The target is a cupin domain-containing protein from Burkholderiales.

Target sequence: MKYRTHDDGPLTSISVVPGAVVIEMDFDVPGCHTRLHAHTFDHWMECVRGSARVEIDGIESIVGPGDRYLVEAHKKHAVHPLALDTLLRCVHEHADIHPDKTDGEGIPLEWLQRLTDDWGVV

Starting binder sequence: QKLSKEEKKKILKVMKELLGVIKDNLLKNVESMEDLKKAIREKAKEEIKGMSPKEAKQMRKVLKKMIKNLPKIIDEFIPQ

Predicted starting complex, target first:
Amino acid sequence: MKYRTHDDGPLTSISVVPGAVVIEMDFDVPGCHTRLHAHTFDHWMECVRGSARVEIDGIESIVGPGDRYLVEAHKKHAVHPLALDTLLRCVHEHADIHPDKTDGEGIPLEWLQRLTDDWGVV
Amino acid sequence: QKLSKEEKKKILKVMKELLGVIKDNLLKNVESMEDLKKAIREKAKEEIKGMSPKEAKQMRKVLKKMIKNLPKIIDEFIPQ
């Protein structure tokens, strides 16, 4: 499945294979980038094609094909491509497809509260 | 028109079920955003049948917001 979260964001694809969820971000349009954000768990990124400037907690580095980097939990990060058609990939285990603390059966209460507050409903 | 505590609890319970539908469809390799939206709407329609008119009206507002924000919701499940 392919989608964009923001008009100025990458084209994101989700693929499920045995034992893994593969996320690819294709920076296919000039000026596209990810927005500064953080997650509650660690994840690894790989630059597959092109190059990018990666910001993690205000520290910038440059990644190119074959480079991997760790985004630690709670660190704010963003990606700014340096070449058109830069492609980044991350791979998750199926059990890790939860953005916040869960018991593996539920959706985090904090997540539900944030959605209801943001939308002005419930 | 404020919701009672019981009405809010019912709405939140259905929201949790719809988020479960999103997770399940992502793990089943759903092919498109439109197919994902269709699955969410079908589950919501089923749940609305058991609601009062007031609850149903509120749940339809929630559904509209969930569908509009679906890409952001997906990003909460799968960080990048």

Every structure and every change in binding described here is a computed prediction, not a measurement.

Would Lys65Glu + Ile74Leu + Asp75Ser + Phe77Leu make the binder better?

Probably not; predicted binding looks unchanged, and the starting design remains the baseline. Glu65 still lies against the target's Trp119, and Leu74 against its Tyr3. The short Ser75 gives up hydrogen bonds to the target's Tyr3 and Thr5, while Leu77 keeps Ile107 but loses Pro99 and a backbone hydrogen bond with His98. The contacts do not explain why these losses cost so little.

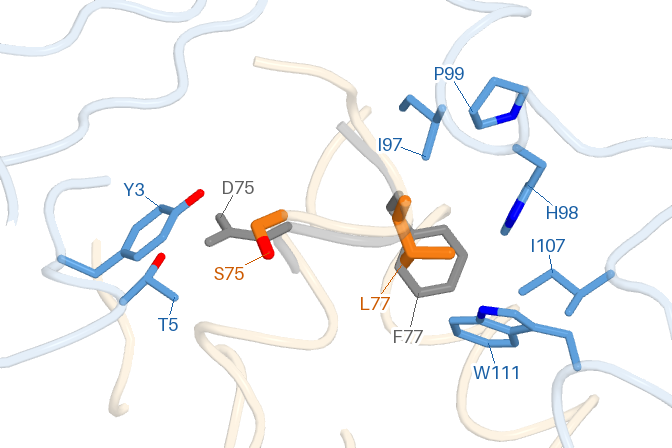
Phe77Leu and Asp75Ser near the target's Tyr3, Thr5, His98 and Ile107, with old side chains gray, new ones orange and target residues blue. Here and below, any dashes link polar atoms that lie close in one sampled model; the discussion ignores those that don't recur across predictions.

How is the favourability of binding affected by Lys8Arg + Asn29Leu + Glu76Arg + Pro79Leu?

It is predicted to fall sharply, with no reliable bound structure to inspect. In the baseline, Asn29 hydrogen-bonds to the backbone of the target's Val16, Glu76 forms a salt bridge with its Arg114, and Pro79 nestles among its His39, Phe41, His43 and His92. Leucine cannot copy asparagine's side-chain bond or proline's rigidity, and Arg76 would face a like charge. Any of these could contribute.

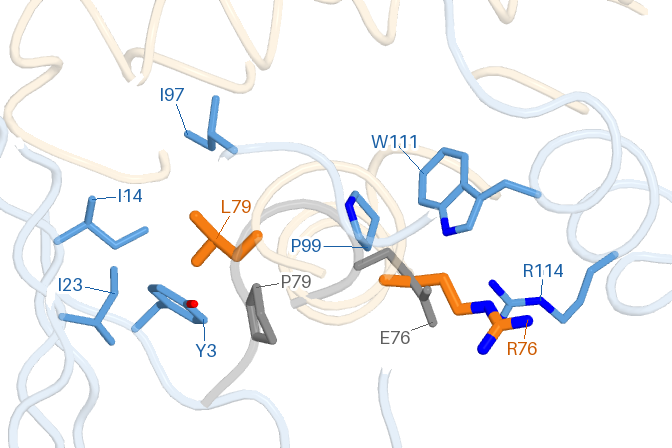
Pro79Leu and Glu76Arg laid onto the baseline's pose, with the target's Ile23, Ile97, Trp111 and Arg114.

What does Val62Ile + Gln80His do to target engagement?

It probably strengthens it, and this design becomes the baseline. In the binder's third helix, Ile62 keeps the target's Val121 and, being one carbon larger, also reaches Trp119, whose backbone gains a hydrogen bond from the binder's Lys65. At the binder's tip, His80 retains the target's Ile23 and Met25 and a backbone hydrogen bond to His37, but loses those to His39 and His77. Better nonpolar packing is a plausible cause, though the two mutations cannot be separated.

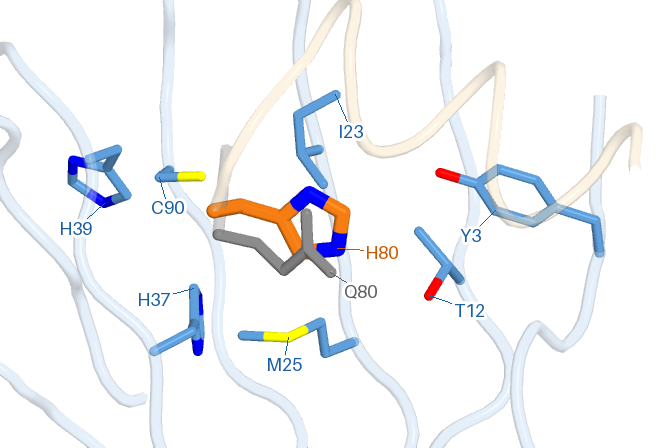
Gln80His among the target's Ile23, Met25, His37 and His39.

Which way does affinity move with Glu76Asp + His80Gln?

Downward, by prediction. The shorter Asp76 loses glutamate's hydrogen bond and packing with the target's Trp111 and its salt bridge with Arg114, and sits near the similarly charged Glu110. Gln80 recovers the backbone bonds to the target's His39 and His77, yet the pair still fares worse. Charge repulsion, the missing histidine ring or both may be responsible.

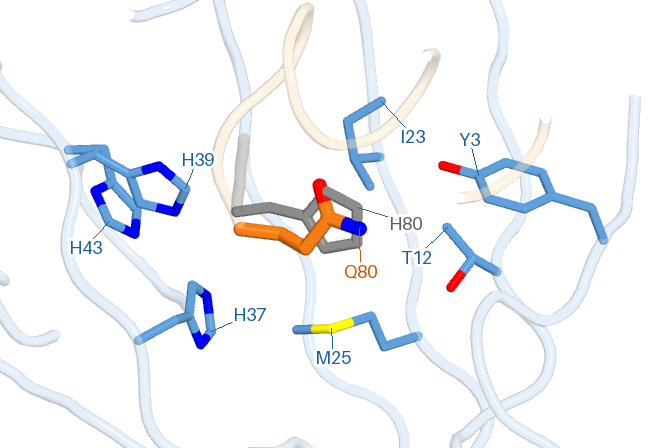
His80Gln beside the target's Ile23, Met25, His37 and His39.

Does Gln1Ser + Leu26Val help or harm binding?

Neither, really, in the prediction, so the baseline stands. The binder's first residue has no lasting contact either way. In its first helix, Val26 settles against the target's Ile14, which leucine only grazed, and the binder's Lys16 gains a salt bridge with the target's Asp103. Weaker contact with the target's Trp119 may offset these gains.

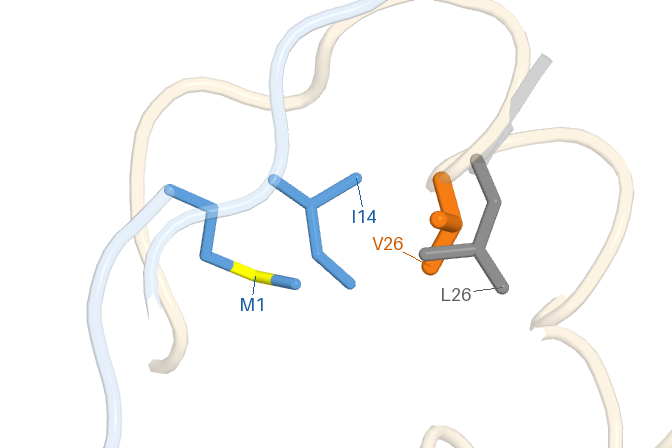
Leu26Val next to the target's Met1 and Ile14.

Would Leu19Asn + Gln58Asn + Lys65Pro + Asn69Ile improve the binder?

Probably not; it looks far worse, and the modelled complex is too uncertain to read. The baseline's Leu19 sits against the target's Ile107, Trp111 and Leu112, a greasy patch poorly suited to asparagine. Proline at 65 could also distort the third helix where Lys65 and Asn69 meet the target's Trp119. Both are reasonable suspects, but neither is isolated.

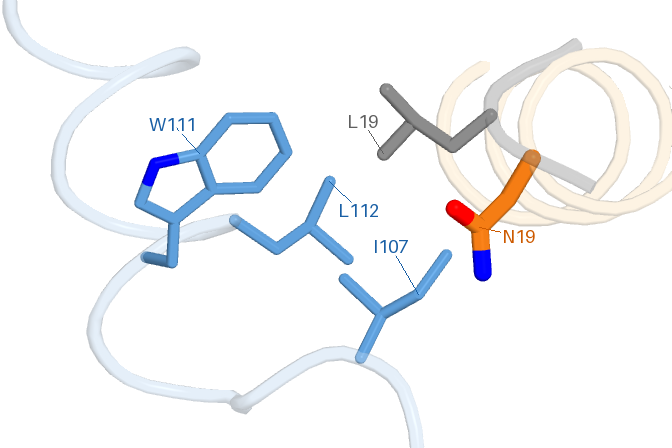
Leu19Asn laid onto the baseline's pose, facing the target's Ile107, Trp111 and Leu112.

What happens to the favourability of binding with Gly20Met + Glu76Leu?

It is predicted to stay about the same. Met20 gives the first helix a side chain that reaches the target's Ile107. Leu76 still rests on the target's Trp111 but cannot hydrogen-bond to it or pair with Arg114. Either those polar links are dispensable or the added packing makes up for them.

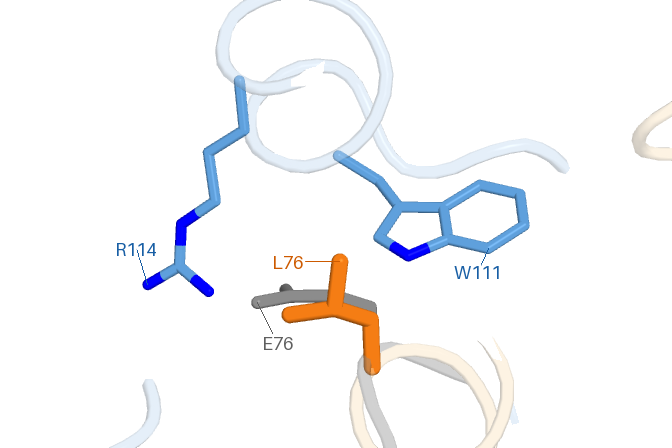
Glu76Leu beside the target's Trp111 and Arg114.

What follows for target engagement from Lys65Glu + Pro71Ala?

Probably no change. Glu65 loses the hydrogen bond to the backbone of the target's Trp119 but still packs against that residue, and Ala71 meets its Tyr3 and Thr5 as proline did. The binder's Gln58 and Lys61 also pick up contact with the target's Val121. Neither a positive charge at 65 nor a ring at 71 seems essential.

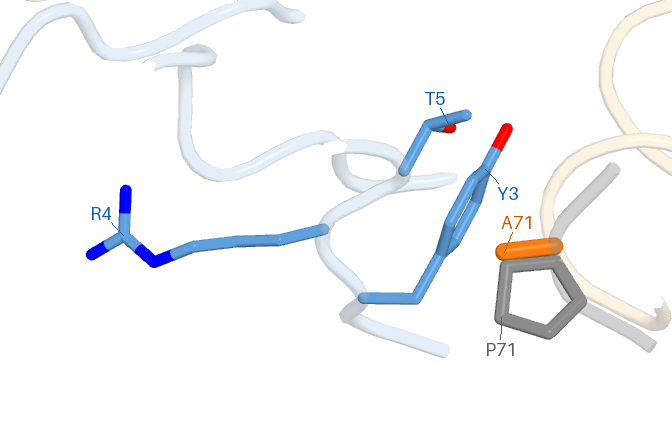
Pro71Ala against the target's Tyr3, Arg4 and Thr5.

In which direction does Leu36Asp + Lys65Val shift affinity?

Predicted affinity goes down. Asp36, in the second helix, still touches the target's Met1, but puts a charge against a nonpolar side chain. The short, branched Val65 no longer reaches the target's Trp119, and the binder's Met66 loses that contact too. The drop may reflect the misplaced charge, the poorer cover of the tryptophan or both.

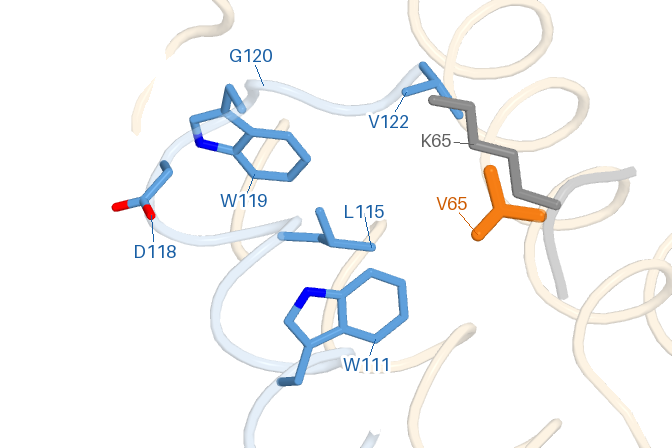
Lys65Val near the target's Leu115, Asp118 and Trp119.

Plainly put, does Lys8Leu + Leu19Phe help or harm?

Neither, as far as predicted binding goes. Leu8 touches the target's Val122 just as lysine did, suggesting that a hydrocarbon stretch is enough there. Phe19 keeps the target's Ile107 and trades Trp111 and Leu112 for Pro108. This patch appears to accept another large nonpolar residue without rewarding the extra bulk.

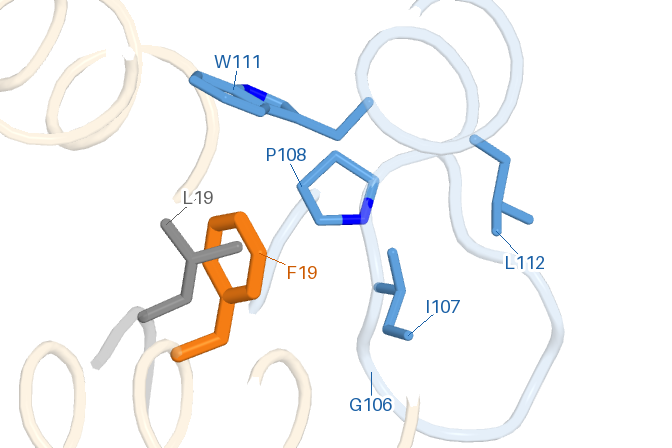
Leu19Phe with the target's Ile107, Pro108, Trp111 and Leu112.

Would Ser32Asn + Met33Ser give a better binder?

Probably not; predicted binding is much worse. The binder's loop residue 32 only brushes the target's Met1 before and after. The clearer change is at the start of the second helix, where Met33 lay against the target's Tyr3 and the small, polar serine does not. That lost packing is the likelier cause, though one contact may not explain so large a fall.

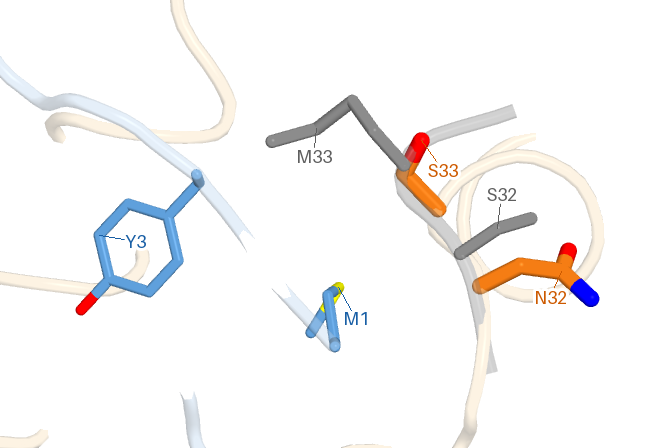
Met33Ser and Ser32Asn near the target's Met1 and Tyr3.

How does Lys45Glu + Asp75Glu + Glu76Asp + His80Gln affect the favourability of binding?

It drops steeply in the prediction. The binder's position 45 stays clear of the target. Glu75 loses aspartate's hydrogen bonds to the target's Tyr3 and Thr5, and Gln80 loses its packing on Ile23 and Met25. Asp76 keeps its links to the target's Trp111 and Arg114 this time, so short reach is not a consistent explanation. Since the design with Ser75 shed the same bonds harmlessly, the damage may come from several changes together.

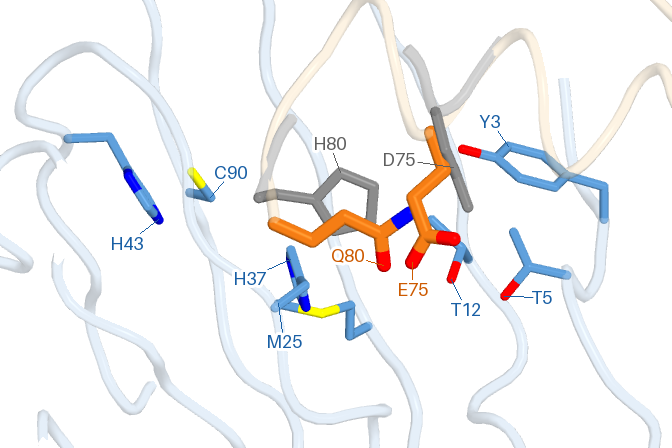
His80Gln and Asp75Glu with the target's Tyr3, Thr5, Met25 and His37.

What is the consequence of Gly20Ile + Lys65Thr + Pro71Asn + Ile73Leu for target engagement?

Engagement is probably weaker. Ile20 gains the target's Ile107, while Thr65 stays on Trp119 without the backbone hydrogen bond. Asn71 exchanges packing on the target's Thr5 for a hydrogen bond to the Arg4 backbone, and Leu73 moves from Trp111 to Leu115 while keeping Trp119. With gains and losses so mixed, the contacts point to no single cause.

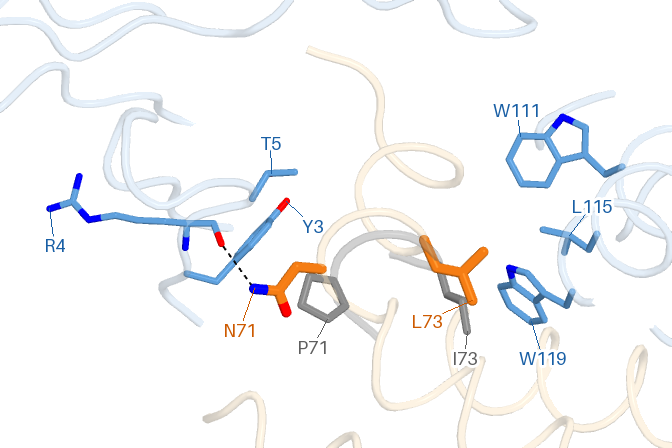
Pro71Asn and Ile73Leu with the target's Tyr3, Arg4, Trp111, Leu115 and Trp119.

Which way does Gln1Ser + Leu26Val + Glu46Lys + Ile78Phe move affinity?

Upward, by prediction, and all four mutations enter the baseline. Val26 again meets the target's Ile14, but Gln1Ser + Leu26Val made no difference before, which points toward the other two mutations. In the binder's tail, Phe78 keeps the target's Ile14 and Ile97 and swaps Ile23 and His92 for Val21, so its broad ring may fit this nonpolar surface better. Lys46 makes no steady contact, although an indirect effect of its charge remains possible.

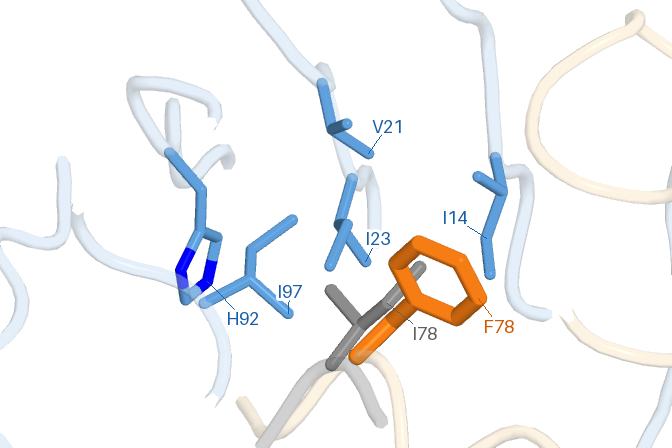
Ile78Phe among the target's Ile14, Val21, Ile23, His92 and Ile97.

Is binding helped or harmed by Asn29Gly + Lys46Glu + Ile62Val + His80Gln?

Harmed, according to the prediction. Gly29 has no side chain to hydrogen-bond to the backbone of the target's Val16, Val62 falls short of Trp119, and the binder's Phe78 slips off the target's Ile14. Gln80 adds the target's Met45 and a backbone bond to His77, without rescuing the design. Three of these mutations undo parts of earlier gains, so the blame cannot be narrowed to one.

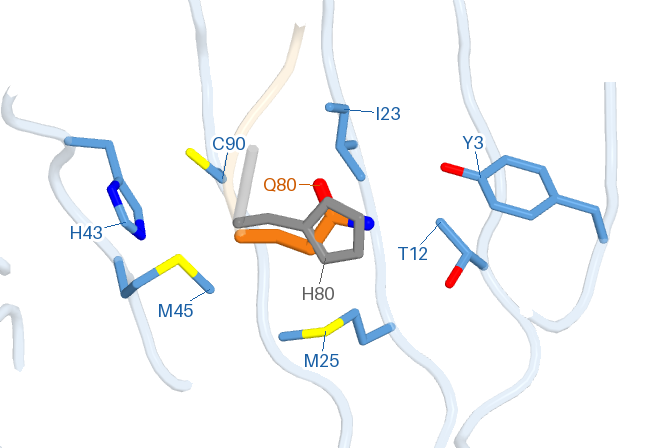
His80Gln near the target's Ile23, Met25, His43 and Met45.

Would the binder be better with Glu31Val + Gln58Asp?

Probably not; it looks about the same. The binder's loop position 31 only skims the target's Met1 with either residue. Asp58, shorter and lacking an amide donor, loses glutamine's hydrogen bond to the backbone of the target's Gly120. That bond at the edge of the interface appears to contribute little.

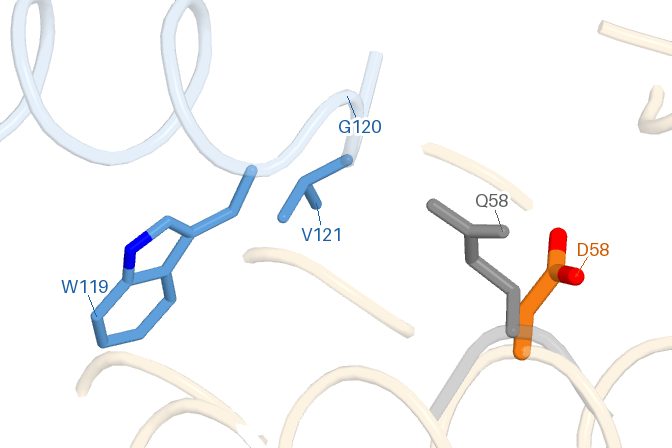
Gln58Asp beside the target's Trp119, Gly120 and Val121.

How does the favourability of binding respond to Met66Tyr + Pro79Gln?

It is predicted to go down a long way. Tyr66 still meets the target's Trp119. Gln79 stays against the target's His39 and Phe41 and bonds to the Thr40 backbone, but proline's backbone hydrogen bond to His92 is gone. Both designs that replace Pro79 fare far worse, suggesting that its ring holds the tail in shape, although crowding by the bulky tyrosine could also matter here.

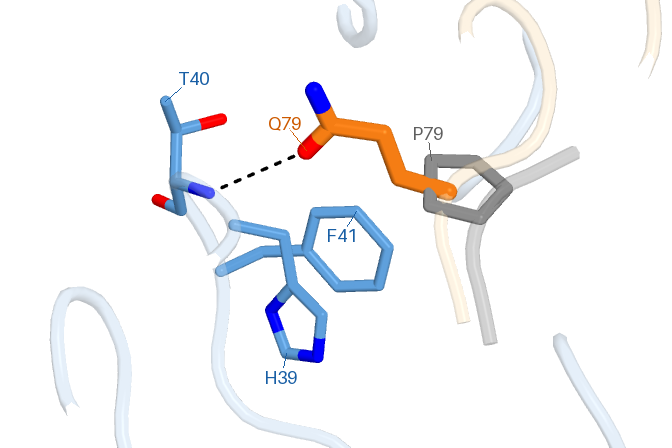
Pro79Gln against the target's His39, Thr40 and Phe41.

What should Lys8Val + Ile62Met do to target engagement?

Probably very little. Val8 keeps the target's Val122 and adds Val121, while Met62 holds Val121 but lets go of Trp119. The binder's Lys16 also gains a salt bridge with the target's Glu105. These exchanges may balance, and the baseline is kept.

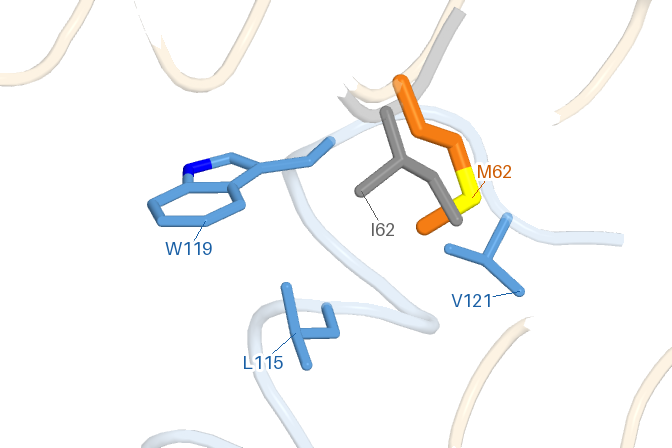
Ile62Met with the target's Leu115, Trp119 and Val121.

Which design comes out best overall?

It is the one carrying Gln1Ser + Leu26Val + Glu46Lys + Val62Ile + Ile78Phe + Gln80His, which has a confidently modelled interface and is predicted to bind far better than the starting design.

Final binder sequence: SKLSKEEKKKILKVMKELLGVIKDNVLKNVESMEDLKKAIREKAKKEIKGMSPKEAKQMRKILKKMIKNLPKIIDEFFPH

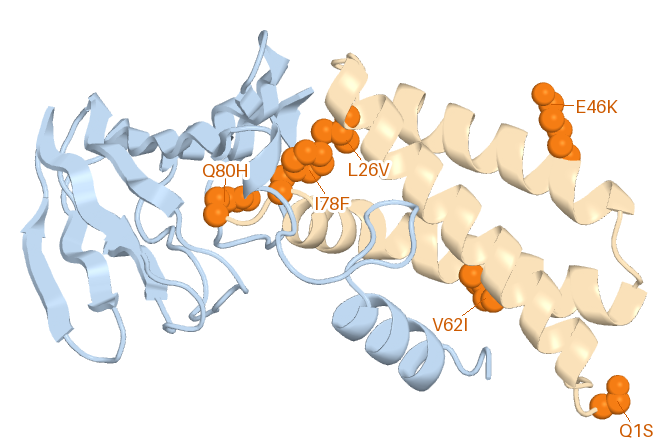
The whole final complex, with the target pale blue, the binder pale orange and the side chains that differ from the start as orange spheres.

What does this target want from a binder?

The predictions favor a tail of aromatic Phe78 on the target's Ile14, Val21 and Ile97, rigid Pro79 against its His39 and Phe41, and His80 on its Ile23 and Met25. They favor nonpolar side chains at binder positions 33 and 36 for the target's Tyr3 and Met1, with Asn29 bonding to the Val16 backbone. Along the target's helical stretch from Trp111 to Trp119, they favor hydrophobic cover from the binder's Met15, Leu19, Ile62, Met66 and Ile73, plus a long side chain such as lysine or glutamate at 65. Binder positions 8, 31 and 58 look permissive, and polar bonds from 75 and 76 can be lost in some combinations.

The changes to avoid are those found in designs predicted to bind worse: replacing Pro79 or Asn29, returning to Gln80, putting polar or charged residues at 19, 33 or 36, using aspartate or arginine at 76, and placing proline, valine or threonine at 65. Each came with other mutations, so these are patterns in the predictions rather than isolated effects.